# Editing a nanobody against a DUF6948 domain-containing protein

The target was a DUF6948 domain-containing protein from Alphaproteobacteria.

Target sequence: MSNLDKLTIGEARQLASLFSGALPAQPASGSIQPGARVIVRSRDAGVQYGVLEGYEGSTVHLRDARQMWSWTAAQGGTLIDCARHGVSAGKFSDKADAVTVIGACAIIAVHADAVDSLESRKWK

Starting nanobody, numbered sequentially rather than by an antibody scheme: QVQLQESGGGLVQAGGSLRLSCVASGRIGDNYINVWFRQAPGKERKFVAAIDRGDTEYAESVKGRFTISRDNAKNTVHLQMNSLKPEDTAVYYCHSQRNGTDDGYWGKGTQVTVSS

Predicted complex (target, then binder):
């Protein structure tokens, strides 16, 4: 009737993550944490900007995500430069509550300096 | 594969005008964003102007002075530069990128020098 009274701290953390969302986990060295703003590159699904919920293999789950239909870095010229410096041009979709990208080939952490421009682009 | 060639650079006195052209060897159309960047000596390459299906964007430092346009029939992008200032001195690069990808093409650049 219940082994809940006998849970270890580790077991309690696992249960809490199932019911209330993930506990903050120690990220692997070099990994991007859930909740981070990211740009996701894929060969077939194009380029997506959003908040990372998680990933497994080449499948990436985003919330509050938008397609970067076209994009131009403020400095440099690459997609990495968009993540570092933001964008000066481009058409971005409205936000979807969730986007799962299948076949992602890169997840790129967005730097604080880039967030405002990536959030402010419009379709028109 | 698209190859880009810039022309129209040169030496001009402050207050003068230049018109840059970028000719593409392959078809570029509505699925491409076309961009001019510039790079002054010792500086990073920076955005100047973009055109994407008729919508234009300009760096704040060039608004009102520069105009980007595209002639799809001739596969050519132009940058009309008026009221030039010495701080506009740079190598100007043409860039075309297909939407939703990182498949982009760069020209070799054309030097613009504005004397005071």

All structures and effects on binding described here were computed, not measured.

1. D30S and Q97K were assessed together, and the binder was predicted to outperform the starting design. Position 30, in CDR1, had no lasting contact with the target before or after. In CDR3, Q97 had rested against target W71; lysine kept that contact and added a hydrogen bond to the W71 backbone, while binder R53 lost touch with target K91. This variant alone could not apportion the gain between the edits. Both were carried forward into the template, the best design so far.

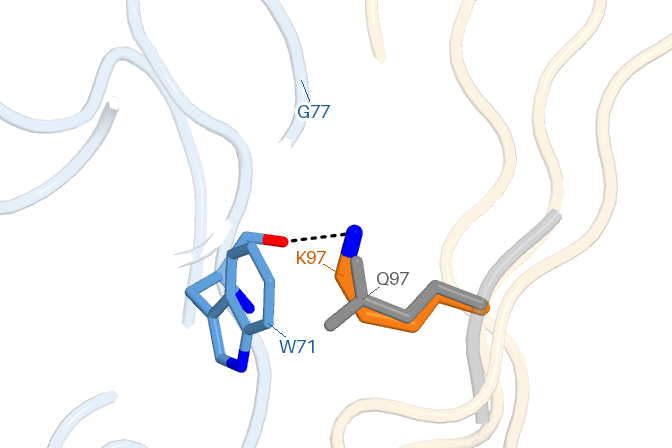
Q97K beside target W71 and G77, with the old side chain in gray, the new one in orange and target residues in blue. Each close-up shows one of several predicted models, with close polar atoms joined by dashes; the text goes by what most predictions agree on, which may be fewer bonds.

2. Carrying K97Q, the modelled complex appeared less stable than the template. Because S30 remained, this reversal isolated position 97 and favored lysine over glutamine. Yet glutamine here also lay against target W71 and hydrogen-bonded to its backbone, so those contacts did not explain the difference. Lysine's charge or longer reach may have mattered, and K97 was kept.

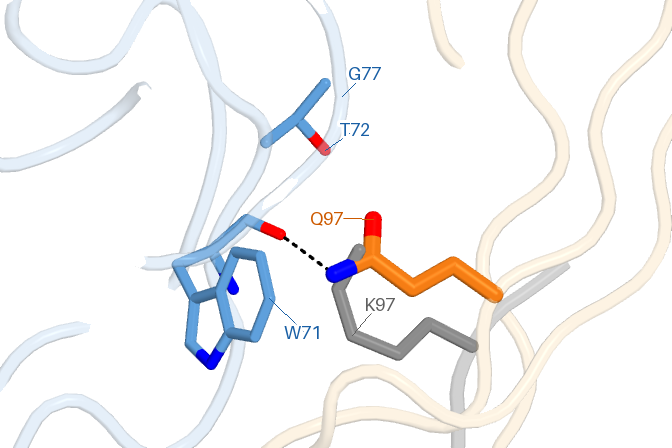
K97Q with target W71, T72 and G77.

3. The model suggested that I33N with E57Q left affinity far lower than before. In the template, I33 of CDR1 lay against target S70 and A89, while E57 of CDR2 touched A89 and formed a salt bridge with target R121. The variant could not be placed reliably on the target. Making a nonpolar contact polar and neutralizing a paired charge were both plausible costs, and neither edit was kept.

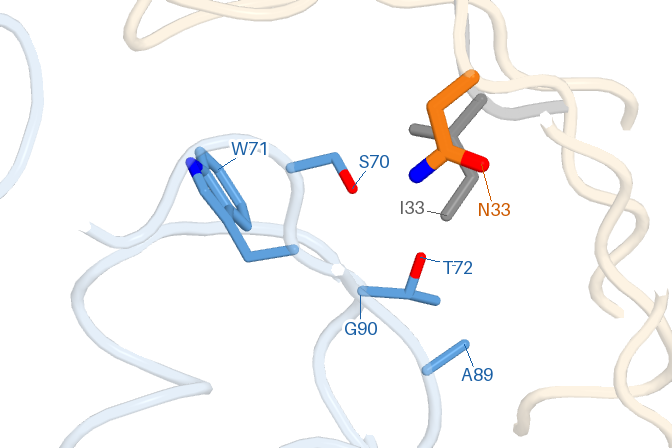
I33N near target S70, T72 and A89.

4. N99D was flagged as probably binding far more loosely than the template. N99, in CDR3, had touched target W69 and S70, whereas aspartate reached only W69. Binder D52 also lost its contacts with target S70 and K91, and binder I33 left target A89, although new contacts appeared elsewhere. Since aspartate resembles asparagine in shape, the added negative charge may have unsettled this patch. N99 stayed.

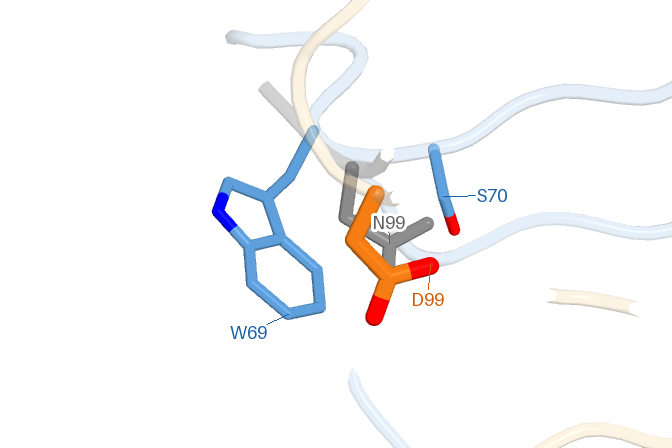
N99D beside target W69 and S70.

5. The predicted affinity of the D52W variant came out far behind the template's. D52, in CDR2, had hydrogen-bonded to target S70 and rested against target K91. With tryptophan, no dependable complex emerged. An indole ring cannot accept a hydrogen bond as a carboxylate does, and it was probably too bulky for the site as well. The edit was dropped.

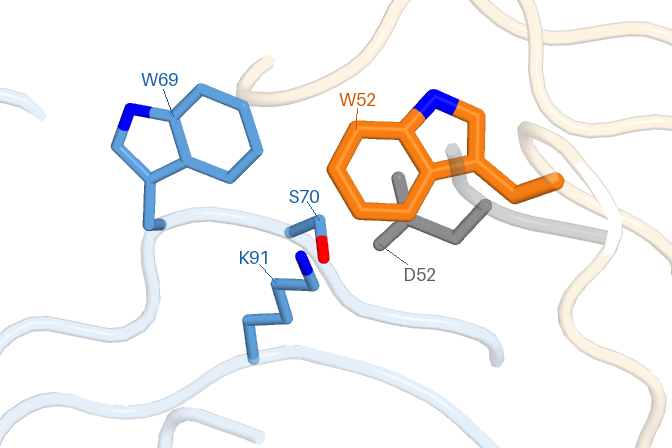
D52W with target W69, S70 and K91.

6. The binder with I33E and D52S was predicted to underperform the template by a wide margin. Both original residues had met target S70, one through nonpolar packing and the other through a hydrogen bond. The variant's binding mode was uncertain, so new contacts could not be read. Burying a charge at 33 or shortening the polar side chain at 52 could each have been responsible, and both edits were discarded.

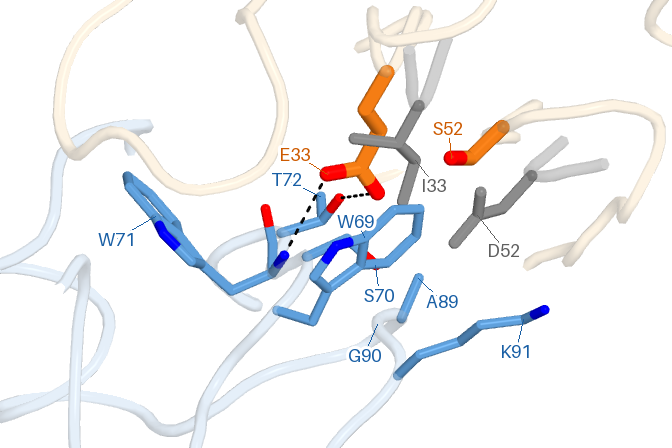
I33E and D52S near target S70, A89 and K91.

7. When G100M was assessed, the binder fell far short of the template in predicted binding. G100, in CDR3, had formed a main-chain hydrogen bond with the backbone of target W69, and the methionine variant found no convincing placement. Even a backbone contact can depend on residue identity: glycine permits close approaches and backbone angles that other residues resist, and either property may have been needed here. Glycine was retained.

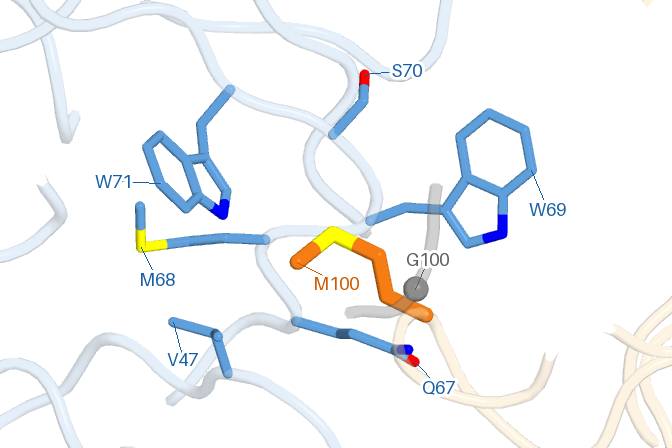
G100M among target V47, M68, W69 and W71.

8. With E57R, the computed complex appeared much less stable than the template. The edit put a positive side chain where glutamate had paired with the positive target R121. Repulsion was a reasonable inference, although the variant's position on the target was too uncertain to show it. The template kept E57.

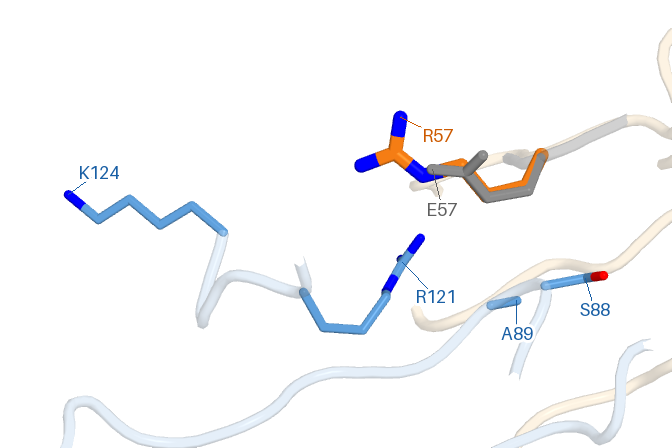
E57R, laid onto the earlier design's pose, with target A89, R121 and K124.

9. Modelling suggested that N99W left affinity much lower than before. Tryptophan still touched target W69 and S70, and binder D52 even gained a salt bridge with target K91, but binder I33 lost its contact with S70. The large ring may have disturbed neighboring packing, though the contacts hardly explained so large a decline. The edit was not kept.

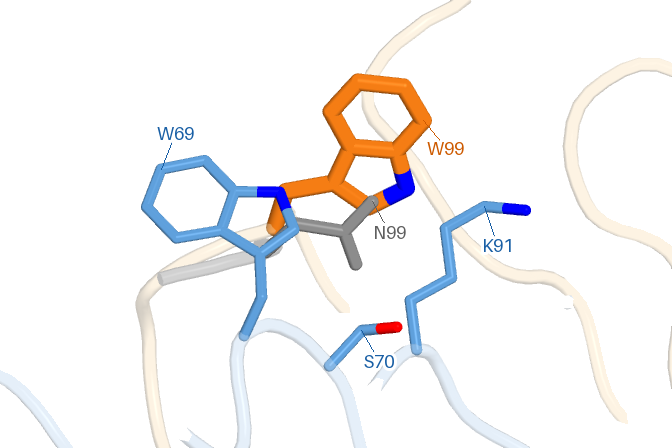
N99W beside target W69, S70 and K91.

10. I33R was flagged as likely to bind much more loosely than the template. Isoleucine's fit against target S70 and A89 gave way to a complex with no well-defined arrangement. Unlike the earlier paired edits, this one showed that changing position 33 alone could cause a large predicted loss. The site probably suited a compact nonpolar side chain better than a long charged one, and I33 remained.

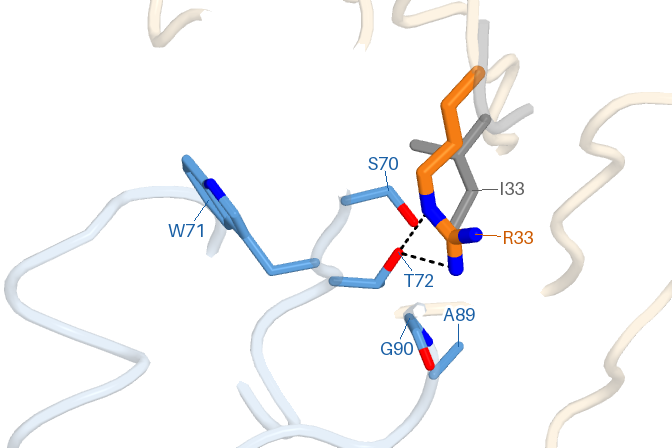
I33R near target S70, T72 and A89.

11. Set against the template, the computed affinity of the D102M variant came out far behind. D102, in CDR3, had lain against target R41 and W71 and formed a salt bridge with R41; methionine only grazed them. Binder D103 took over the pairing with R41, but evidently did not compensate. This suggested that the placement of the negative charge mattered, and D102 was retained.

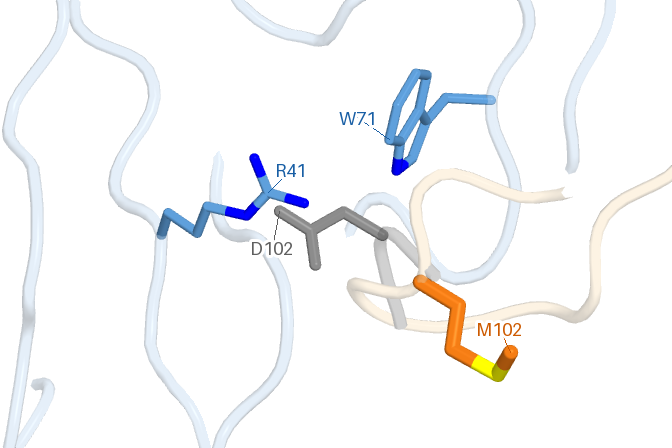
D102M with target R41 and W71.

12. The binder with V35Y and G100L was expected to underperform the template severely. V35, in CDR1, had sat against target T72, and G100 had bonded to the backbone of target W69. Both edits added bulk where small residues met a target strand, and no trustworthy bound structure resulted. Crowding was plausible, but since G100M alone had been very costly, the effect of V35Y remained unknown. Neither edit was carried forward.

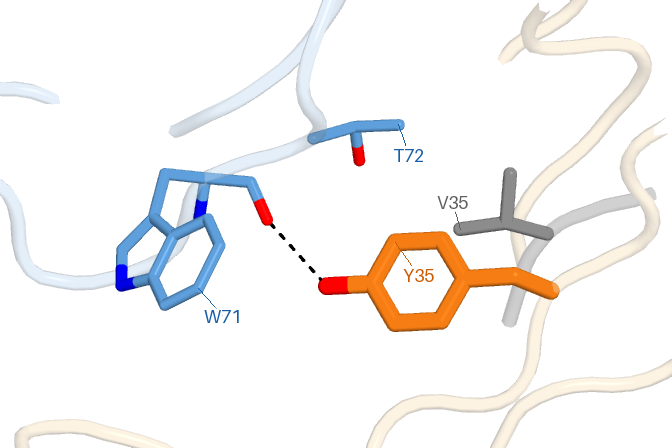
V35Y beside target W71 and T72.

13. Assessed with E57M and T101N, the binder performed far worse than the template in the prediction. Methionine could offer packing against target A89, but not glutamate's salt bridge with target R121. T101, in CDR3, had only brushed target W71. The larger interface role of E57 made its replacement the likelier cause, but without a reliable complex or separate variants this stayed an inference. The template was unchanged.

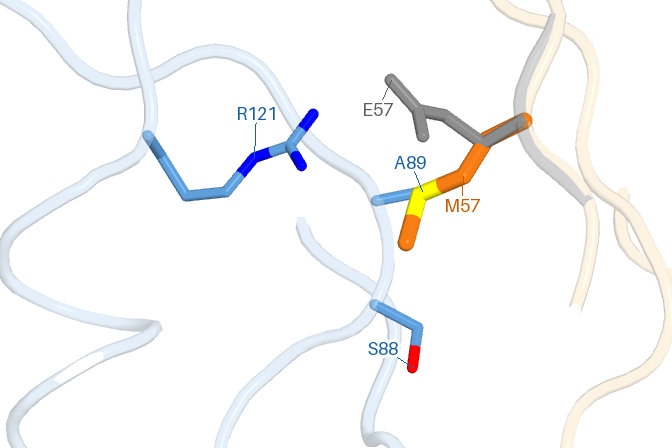
E57M, laid onto the earlier design's pose, with target S88, A89 and R121.

14. Carrying G100I, the predicted complex appeared far less stable than the template. No credible binding mode remained in which to look for the main-chain bond to target W69. Isoleucine branches next to the backbone and restricts its angles, so the result agreed with the idea that this loop needed glycine's flexibility or small size. The edit was rejected.

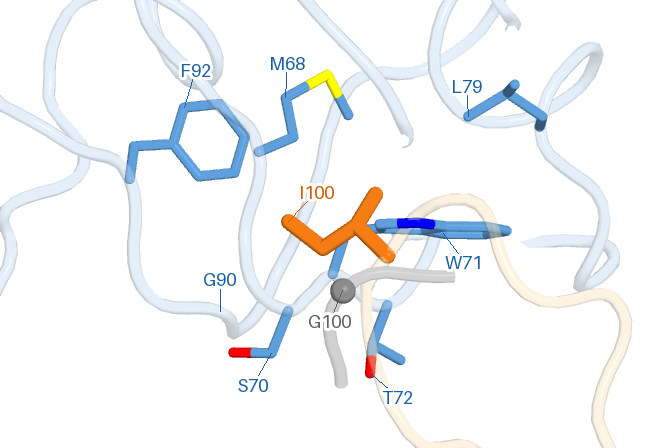
G100I, laid onto the earlier design's pose, with target M68, S70 and W71.

15. The model suggested that K97R left affinity higher than before. Arginine stayed against target W71, but hydrogen-bonded to the backbone of target G77 instead of that of W71. Binder D102 lost its own contact with W71. Arginine's longer side chain ends in a flat group with several hydrogen-bond donors, which probably let it lie along the tryptophan while reaching the nearby target loop. This variant became the template.

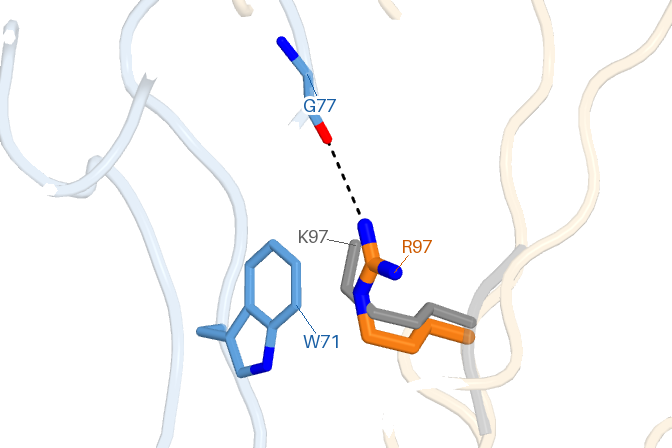
K97R with target W71 and G77.

16. The pair E57G and N99V was flagged as probably far looser in binding than the new template. There, E57 still touched target A89, although its salt bridge with target R121 was absent, and N99 lay against target W69 and S70. Glycine removed one side chain, and valine made the other branched and nonpolar. The variant had no dependable placement, so the two effects could not be separated, and both edits were dropped.

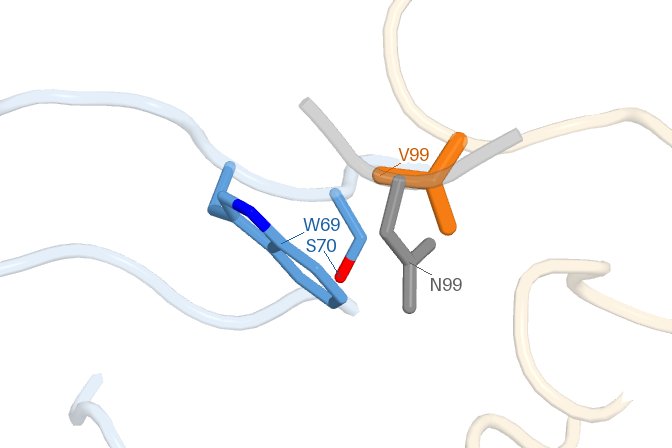
N99V beside target W69 and S70.

17. The modelled affinity of the variant with I33L and N99R came out far behind the template's. Arginine preserved the contacts of position 99 with target W69 and S70. Leucine, however, merely skimmed target S70, W71 and T72, where isoleucine had fitted against S70 and A89, and binder R97 lost its bond to target G77. Shape may therefore have mattered at 33 as well as hydrophobicity, although N99R could also have caused the decline. Neither edit was kept.

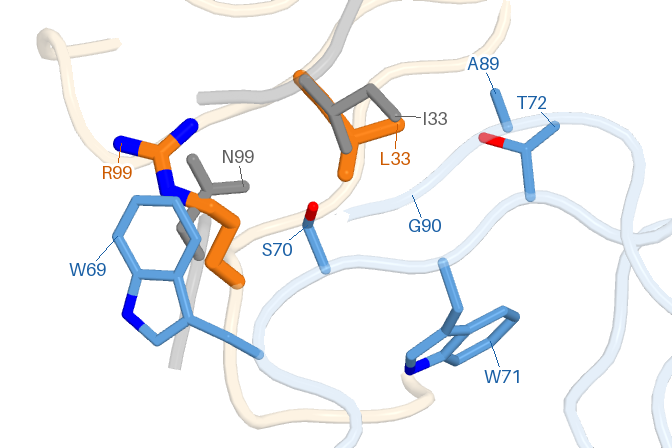
I33L and N99R near target W69, S70, W71 and A89.

18. The binder with D52G and G100S was predicted to underperform the template greatly. D52G removed the side chain that had bonded to target S70, while G100S added one where the binder's backbone met target W69. No reliable complex was obtained. Because the edits came together, it remained unclear whether even serine was too large at 100. The template stood.

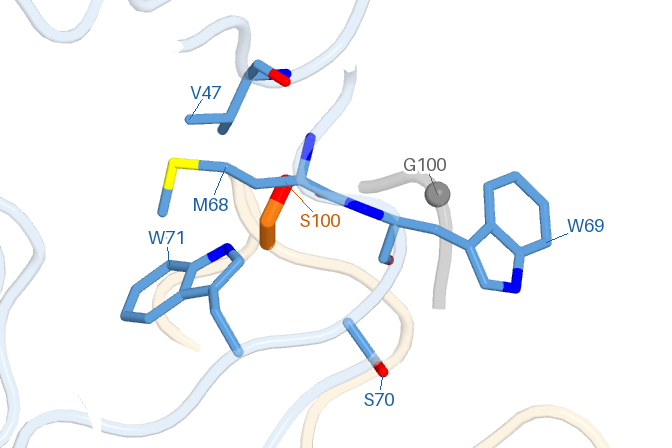
G100S, laid onto the earlier design's pose, with target M68, W69 and S70.

The best design overall was variant 15, which differed from the start by D30S and Q97R. It was predicted to bind far better than the starting nanobody, with moderate confidence in the modelled interface.

Final sequence: QVQLQESGGGLVQAGGSLRLSCVASGRIGSNYINVWFRQAPGKERKFVAAIDRGDTEYAESVKGRFTISRDNAKNTVHLQMNSLKPEDTAVYYCHSRRNGTDDGYWGKGTQVTVSS

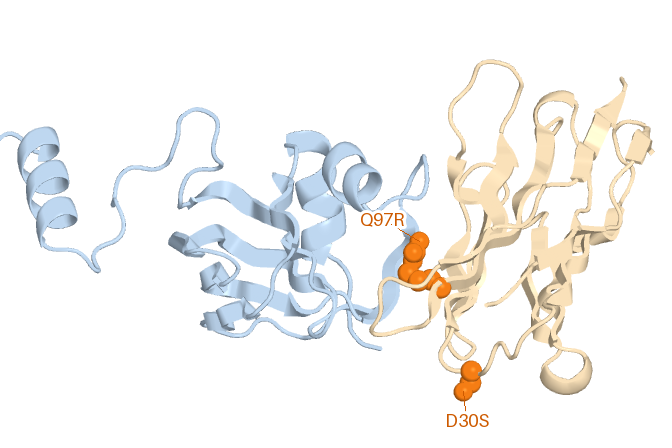
The whole final complex, with the target in pale blue, the binder in pale orange and the side chains that differ from the start as orange spheres.

The predictions favored a binder that fitted closely along the target strand from W69 to T72 and the loop that follows it. The clearest gain lay at binder position 97, where a long, positive side chain was preferred beside target W71: arginine over lysine, and lysine over glutamine. S30 was carried along without evidence of a benefit of its own.

Elsewhere on the binder, the predictions favored nonpolar isoleucine at 33, a small hydrogen-bonding aspartate at 52, neutral asparagine at 99, glycine at 100 and aspartate at 102, opposite target R41. Glutamate was preferred at 57, although its salt bridge did not persist in the final model. Binder V35 touched target T72, and binder D55 paired with target K91. The framework contributed too: F37 and W106 rested against target G77, while R45 and F47 made backbone hydrogen bonds with target G76 and A74. None of these supporting positions was edited alone, so their tolerance remained unknown.

The changes to avoid, according to the predictions, were added bulk at binder positions 52, 99 and 100, charge at 33, a negative charge at 99, and loss of the acidic side chains at 57 and 102.